Side-chain changes in an antibody Fv modelled against a DUF1659 domain

The surface that the binder covers is a largely nonpolar helix, together with neighbouring strand and loop residues, on a DUF1659 domain-containing protein from Bacillaceae. All structures and effects on binding come from computation, and none has been measured.

Target sequence: MAQTILIDRQLRLVYDLGLNKEGKQVFKSKTYSNVKPAADSDQLMAAALILSGLQQYPLFAAERLDVNEIQN

Starting Fv: VH: QVQLVQSGAEMKKPGSSVKVSCKASGGTLTYYLVDWVRQAPGQGLEWMGGIFALLDETKYAEKFQGRLTITADRATNTAYMELSSLRFEDTAIYYCARGLDDPEAYRIAGYWGQGTLVTVSS VL: DIVMTQSPLSLPVTPGEPASISCRSNQSLLYNGRLNFLNWYLQRPGQSPQVLIYFASNRAPGVPDRFSGSGSGTDFTLKISRVEAEDVGVYYCMQNLRAPYTFGPGTKVDIK

The prefixes H: and L: mark the binder's heavy and light chains, and residues without a prefix belong to the target. Numbering is sequential along each chain and follows no antibody scheme. Each variant is built on the running best, initially the starting Fv, and its changes are carried forward only if it improves on that design.

1. The changes are H:leucine 55 to isoleucine, H:arginine 107 to methionine and L:arginine 98 to phenylalanine. H:Leu55 in CDR-H2 contacts Tyr32 and Leu51, while H:Arg107 in CDR-H3 and L:Arg98 in CDR-L3 hydrogen-bond to the backbones of Leu49 and Gln56, respectively. Computed binding goes down. The model cannot place this variant reliably; neither arginine's replacement can donate a side-chain hydrogen bond, but no single cause can be assigned.

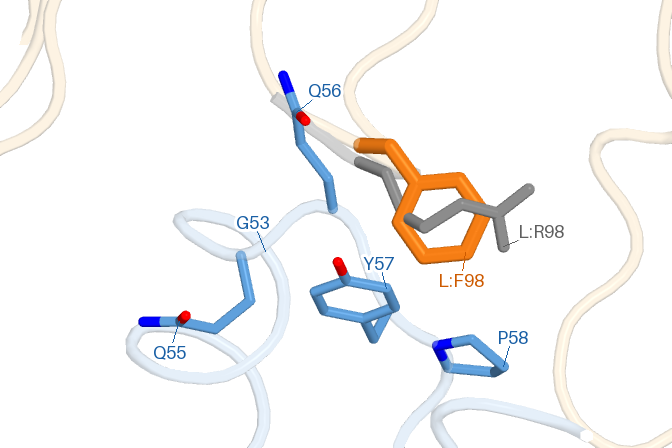
The change of L:arginine 98 to phenylalanine near Gln56 and Tyr57, with the old side chain gray, the new one orange and target residues blue. In every panel, a dashed line is a polar contact in that particular model; the text counts only contacts that most of the models share.

2. The change is H:phenylalanine 52 to leucine, where the CDR-H2 ring rests on Ala47, Ile50 and Leu51. Predicted affinity increases, and this variant becomes the running best. H:Leu52 keeps all three partners, although H:Leu55 loses Leu51 and L:Arg98 loses Tyr57. The contacts do not explain the gain; leucine may simply fit the helix more comfortably.

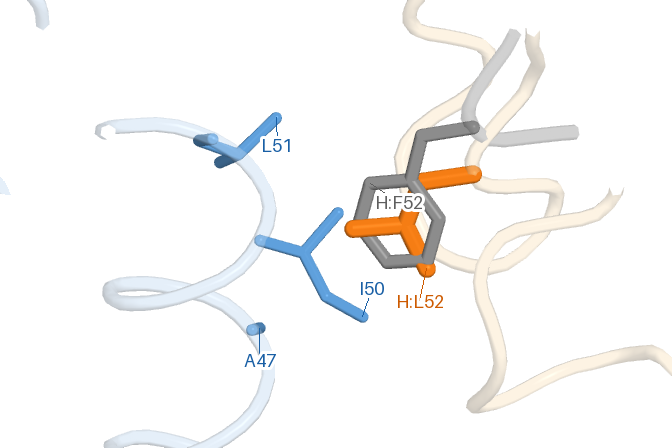
H:Phe52 and its leucine replacement beside Ala47, Ile50 and Leu51.

3. This variant combines H:leucine 55 to phenylalanine with two CDR-H3 changes, H:proline 103 to tyrosine and H:tyrosine 106 to glutamine. H:Leu55 contacts Tyr32, H:Pro103 only grazes Asp42 and Ala46, and H:Tyr106 covers Ala46 and Ile50. The variant is superior by the score, and all three changes are kept. H:Phe55 reaches Leu11, Tyr32, Val35 and Leu51, H:Tyr103 meets Asp42, Gln43 and Ala46, and H:Gln106 retains Ile50. The new rings plausibly bury more surface, though this comparison cannot divide the credit.

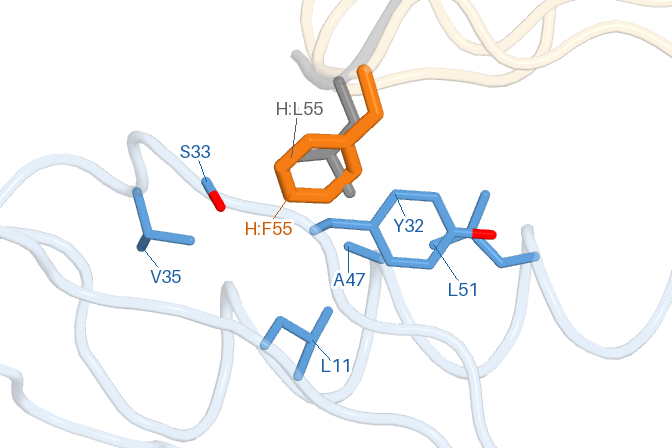
H:Leu55 and its phenylalanine replacement among Leu11, Tyr32, Val35 and Leu51.

4. The change is H:arginine 107 to threonine. The arginine lies against Ile50 and hydrogen-bonds to the Leu49 backbone. Computed binding goes down sharply. H:Thr107 still touches Ile50 but loses the bond, and H:Phe55, H:Gln106 and L:Phe37 each lose a contact. Arginine probably matters because its long side chain delivers a donor to the helix backbone.

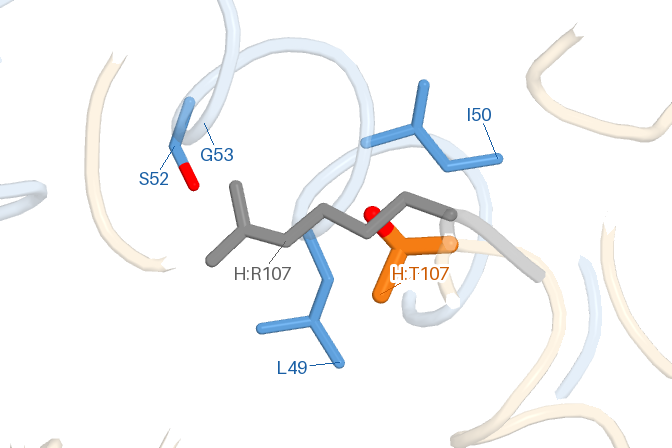
H:Arg107 and its threonine replacement near Leu49 and Ile50.

5. Here L:phenylalanine 37 to tryptophan accompanies L:tyrosine 101 to phenylalanine. L:Phe37 in CDR-L1 touches Leu49, and L:Tyr101 in CDR-L3 sits on Gly53 and hydrogen-bonds to its backbone. Predicted affinity increases, and both changes enter the running best. L:Trp37 has no stable target contact, while L:Phe101 gives up the bond but covers Gly53 and Leu54. Elsewhere, H:Tyr31 bonds to Lys36, H:Glu104 reaches Leu49, H:Tyr103 trades Gln43 and Ala46 for Met45, and H:Phe55 leaves Leu11. The gain may reflect this wider resettling and cannot be credited to either change alone.

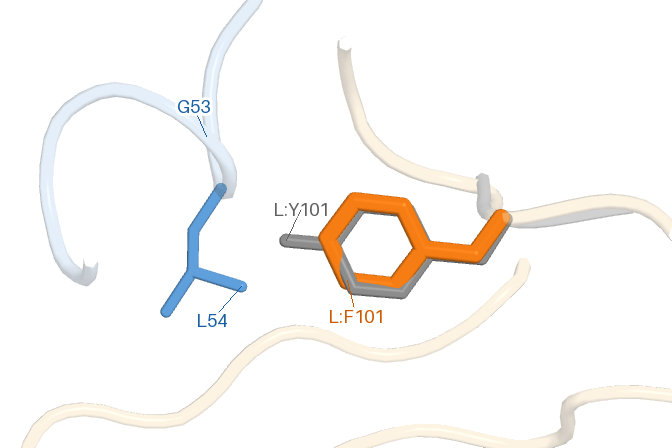
L:Tyr101 and its phenylalanine replacement over Gly53 and Leu54.

6. The changes are H:glutamine 106 to methionine and L:phenylalanine 101 to lysine. H:Gln106 now contacts Ala46 and Ile50, and L:Phe101 covers Gly53 and Leu54. The variant is far inferior by the score. H:Met106 keeps only Ile50, and L:Lys101 finds no lasting partner. Exchanging a ring for a flexible, charged side chain at a nonpolar patch is a likely cause, though the methionine may contribute.

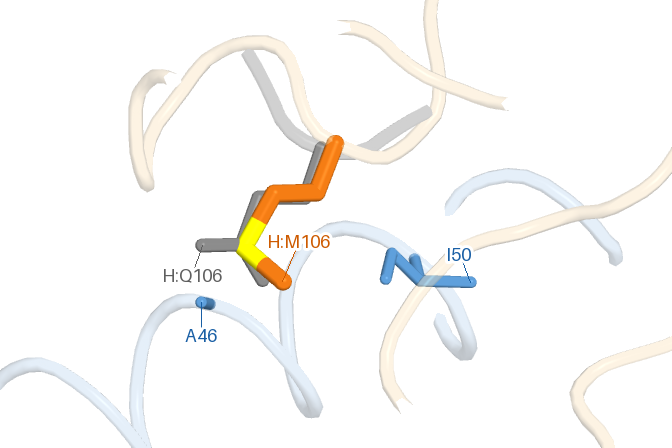
H:Gln106 and its methionine replacement beside Ala46 and Ile50.

7. Within CDR-H2, H:leucine 52 to valine is paired with H:leucine 54 to phenylalanine. H:Leu52 rests on Ile50 and Leu51, whereas H:Leu54 just brushes Ala47. Predicted affinity decreases. H:Phe54 gains Val35, but H:Val52 hardly reaches the helix and H:Leu33 loses Ile50. Valine may be too short, with the new ring unable to compensate.

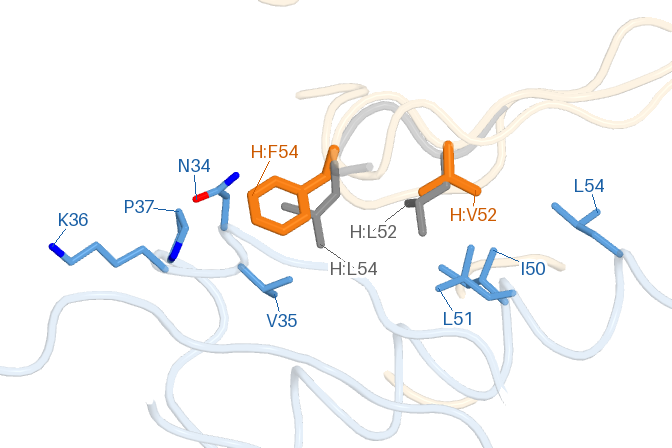
Valine replacing H:Leu52 and phenylalanine replacing H:Leu54, with Val35, Ile50, Leu51 and Leu54.

8. The change is H:phenylalanine 55 to isoleucine, at a ring that spans Tyr32, Val35 and Leu51. There is a large decrease in predicted affinity. H:Ile55 keeps Tyr32 and Leu51 but misses Val35, and the bond from H:Tyr31 to Lys36 disappears. The smaller side chain appears to underfill the space between strand and helix.

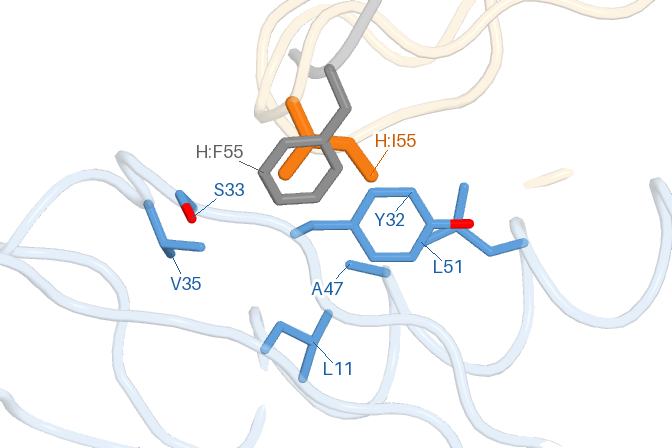
H:Phe55 and its isoleucine replacement among Tyr32, Val35 and Leu51.

9. This variant carries H:leucine 33 to isoleucine, L:tyrosine 31 to methionine and L:arginine 98 to glutamine. H:Leu33 in CDR-H1 contacts Ile50 and Leu54, L:Tyr31 in CDR-L1 contacts Leu49, and L:Arg98 lies against Gln56. Computed binding goes down steeply. H:Ile33 and L:Met31 keep the same partners, while L:Gln98 only skims the target. Side-chain shape may be responsible, but the contacts say little about so large a loss.

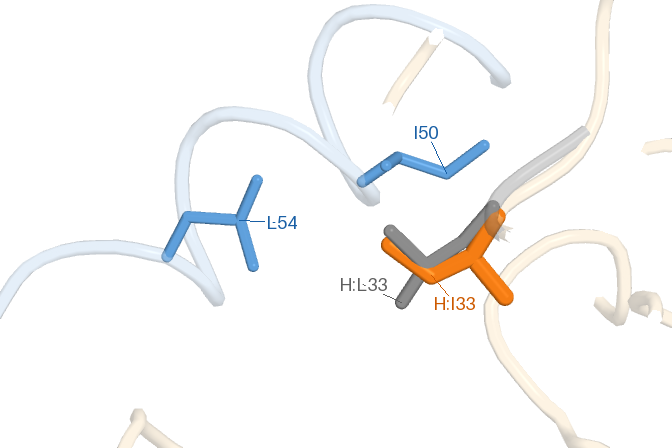
H:Leu33 and its isoleucine replacement against Ile50 and Leu54.

10. The changes are H:arginine 107 to lysine and L:phenylalanine 101 to serine. H:Arg107 bonds to the Leu49 backbone and touches Ile50 and Gly53, while L:Phe101 covers Gly53 and Leu54. By the score, the variant is greatly inferior. H:Lys107 preserves the charge but retains only Ile50, and L:Ser101 makes no consistent contact. Both residues withdraw from Gly53, and either could account for the decline.

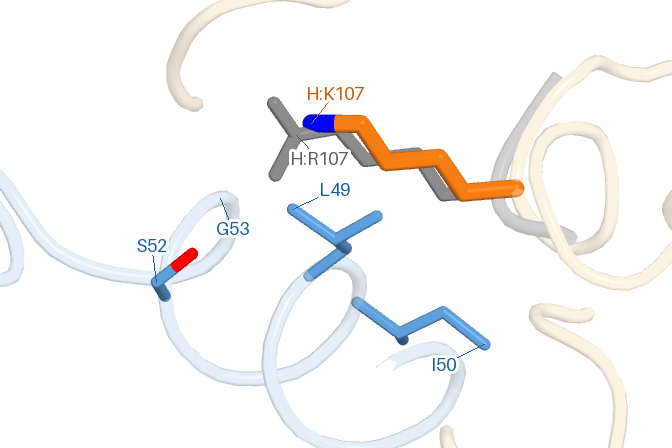
H:Arg107 and its lysine replacement near Leu49, Ile50 and Gly53.

11. The change is H:leucine 52 to isoleucine, where the leucine contacts Ile50 and Leu51. Computed binding goes down. H:Ile52 keeps only Ile50. Since the two residues are isomers, shape is the probable reason: branching next to the backbone, which valine shares, seems to hinder contact with Leu51.

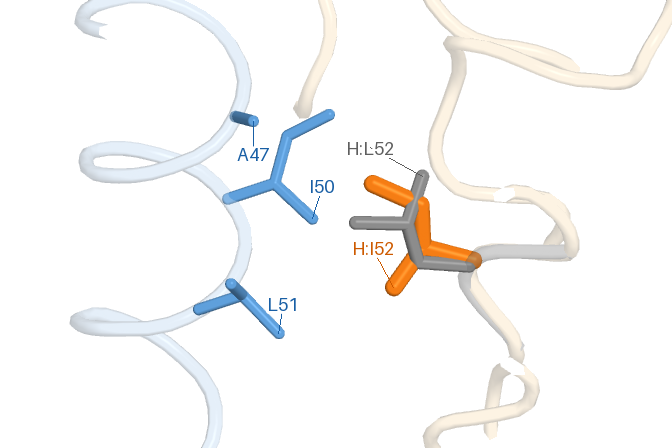
H:Leu52 and its isoleucine replacement beside Ala47, Ile50 and Leu51.

12. The change of H:phenylalanine 55 to leucine restores the starting residue where the ring meets Tyr32, Val35 and Leu51. Predicted affinity decreases. H:Leu55 misses Val35, and CDR-H3 loses contacts with Met45, Ala46 and Leu49, despite small gains elsewhere. With both leucine and isoleucine tested singly, the ring's greater reach appears to be valuable in itself.

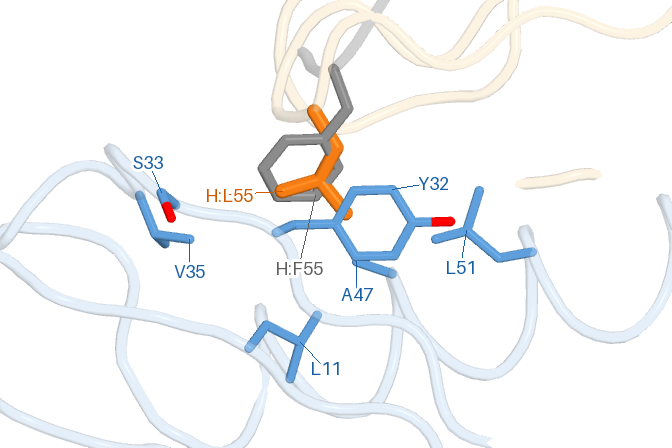
H:Phe55 and its leucine replacement among Tyr32, Val35 and Leu51.

13. The change is L:arginine 98 to glutamine alone, where the arginine lies against Gln56. Computed binding is essentially unchanged, so the running best stands. L:Gln98 only brushes Gly53, Gln55 and Gln56. This contact therefore seems dispensable, which points to H:Ile33, L:Met31 or their combination as the source of the loss in variant 9.

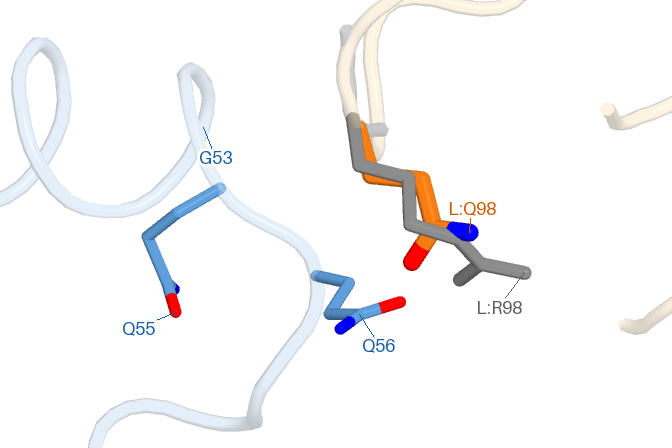
L:Arg98 and its glutamine replacement near Gly53, Gln55 and Gln56.

14. Here H:leucine 33 to arginine joins L:leucine 97 to proline. H:Leu33 contacts Ile50 and Leu54, and L:Leu97 in CDR-L3 grazes Gly53. Predicted affinity decreases greatly, and no reliable bound arrangement emerges. A charge against two aliphatic side chains is probably costly, and proline could also distort CDR-L3.

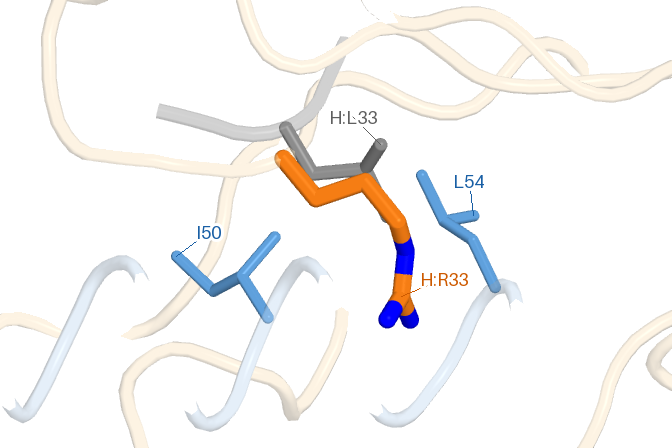
H:Leu33 and its arginine replacement beside Ile50 and Leu54.

15. The changes are H:tyrosine 103 to histidine and H:arginine 107 to tyrosine. H:Tyr103 contacts Asp42 and Met45, while H:Arg107 bonds to Leu49 and touches Ile50 and Gly53. The variant proves far inferior by the score. H:His103 keeps only Asp42. H:Tyr107 retains Ile50 and Gly53 without the bond, and H:Glu104 and L:Tyr31 both lose Leu49. Packing alone seems not to replace the arginine, although the histidine may share the blame.

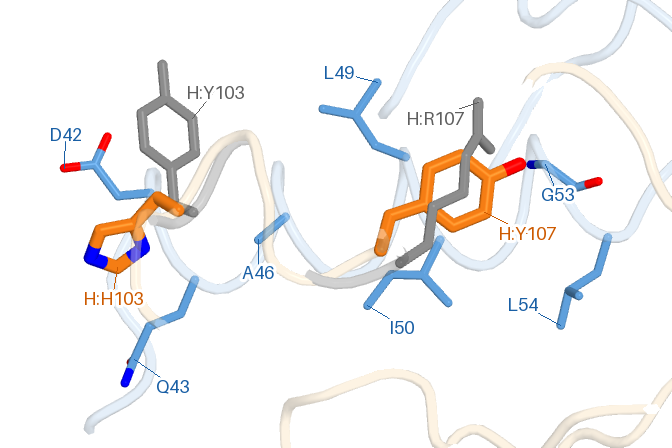
Histidine replacing H:Tyr103 and tyrosine replacing H:Arg107, with Asp42, Leu49, Ile50 and Gly53.

16. This variant pairs H:glutamate 57 to aspartate with L:phenylalanine 101 to glycine. H:Glu57 in CDR-H2 forms a salt bridge with Lys30 and touches Leu51, and L:Phe101 covers Gly53 and Leu54. Computed binding goes down by a wide margin. H:Asp57 keeps both interactions and adds a hydrogen bond to Tyr32, whereas L:Gly101 has no persistent contact. The missing ring is the likelier cause, as in variants 6 and 10, though its removal is never tested alone.

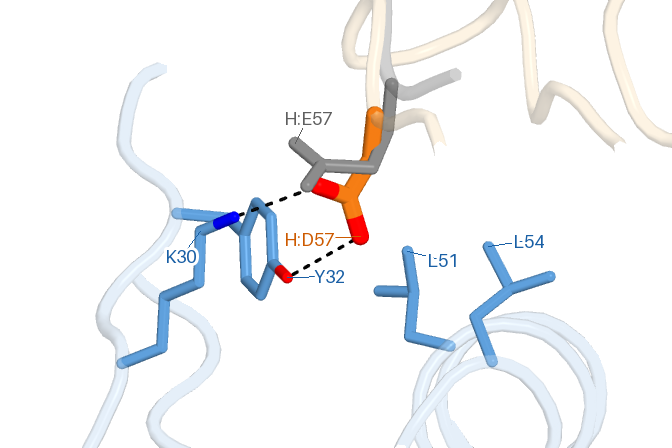
H:Glu57 and its aspartate replacement near Lys30, Tyr32 and Leu51.

The best design overall is variant 5, which carries H:Leu52, H:Phe55, H:Tyr103, H:Gln106, L:Trp37 and L:Phe101. Its predicted affinity is far above that of the starting Fv, and its interface is modelled with confidence.

Final Fv: VH: QVQLVQSGAEMKKPGSSVKVSCKASGGTLTYYLVDWVRQAPGQGLEWMGGILALFDETKYAEKFQGRLTITADRATNTAYMELSSLRFEDTAIYYCARGLDDYEAQRIAGYWGQGTLVTVSS VL: DIVMTQSPLSLPVTPGEPASISCRSNQSLLYNGRLNWLNWYLQRPGQSPQVLIYFASNRAPGVPDRFSGSGSGTDFTLKISRVEAEDVGVYYCMQNLRAPFTFGPGTKVDIK

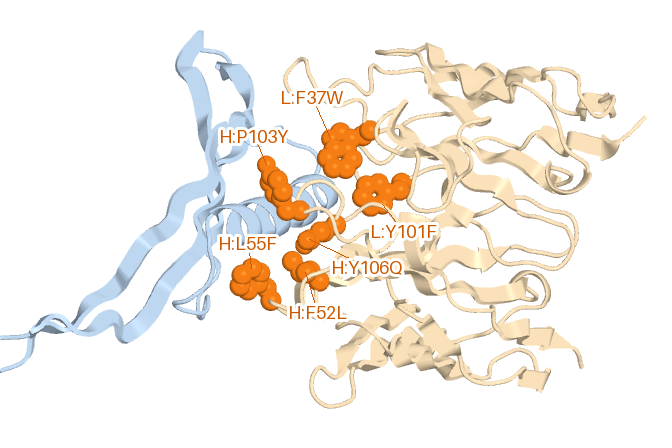
The whole final complex, with the target pale blue, the binder pale orange and the side chains that differ from the start as orange spheres.

The predictions favor a binder that closely covers the helix from Leu49 to Leu54. Single changes give the clearest guidance: leucine at H:52 against Ile50 and Leu51, phenylalanine at H:55 spanning Tyr32, Val35 and Leu51, and arginine at H:107 bonding to the Leu49 backbone. Combined changes suggest keeping a ring at L:101 over Gly53 and Leu54, leucine at H:33, and tyrosines at H:103 and L:31. An acid at H:57 pairs with Lys30, though its worth is not isolated, and L:98 tolerates glutamine. The predictions disfavor isoleucine or valine at H:52, aliphatic replacements for the ring at H:55, loss of the arginine at H:107 and, less certainly, small or charged residues at L:101 or a charge at H:33.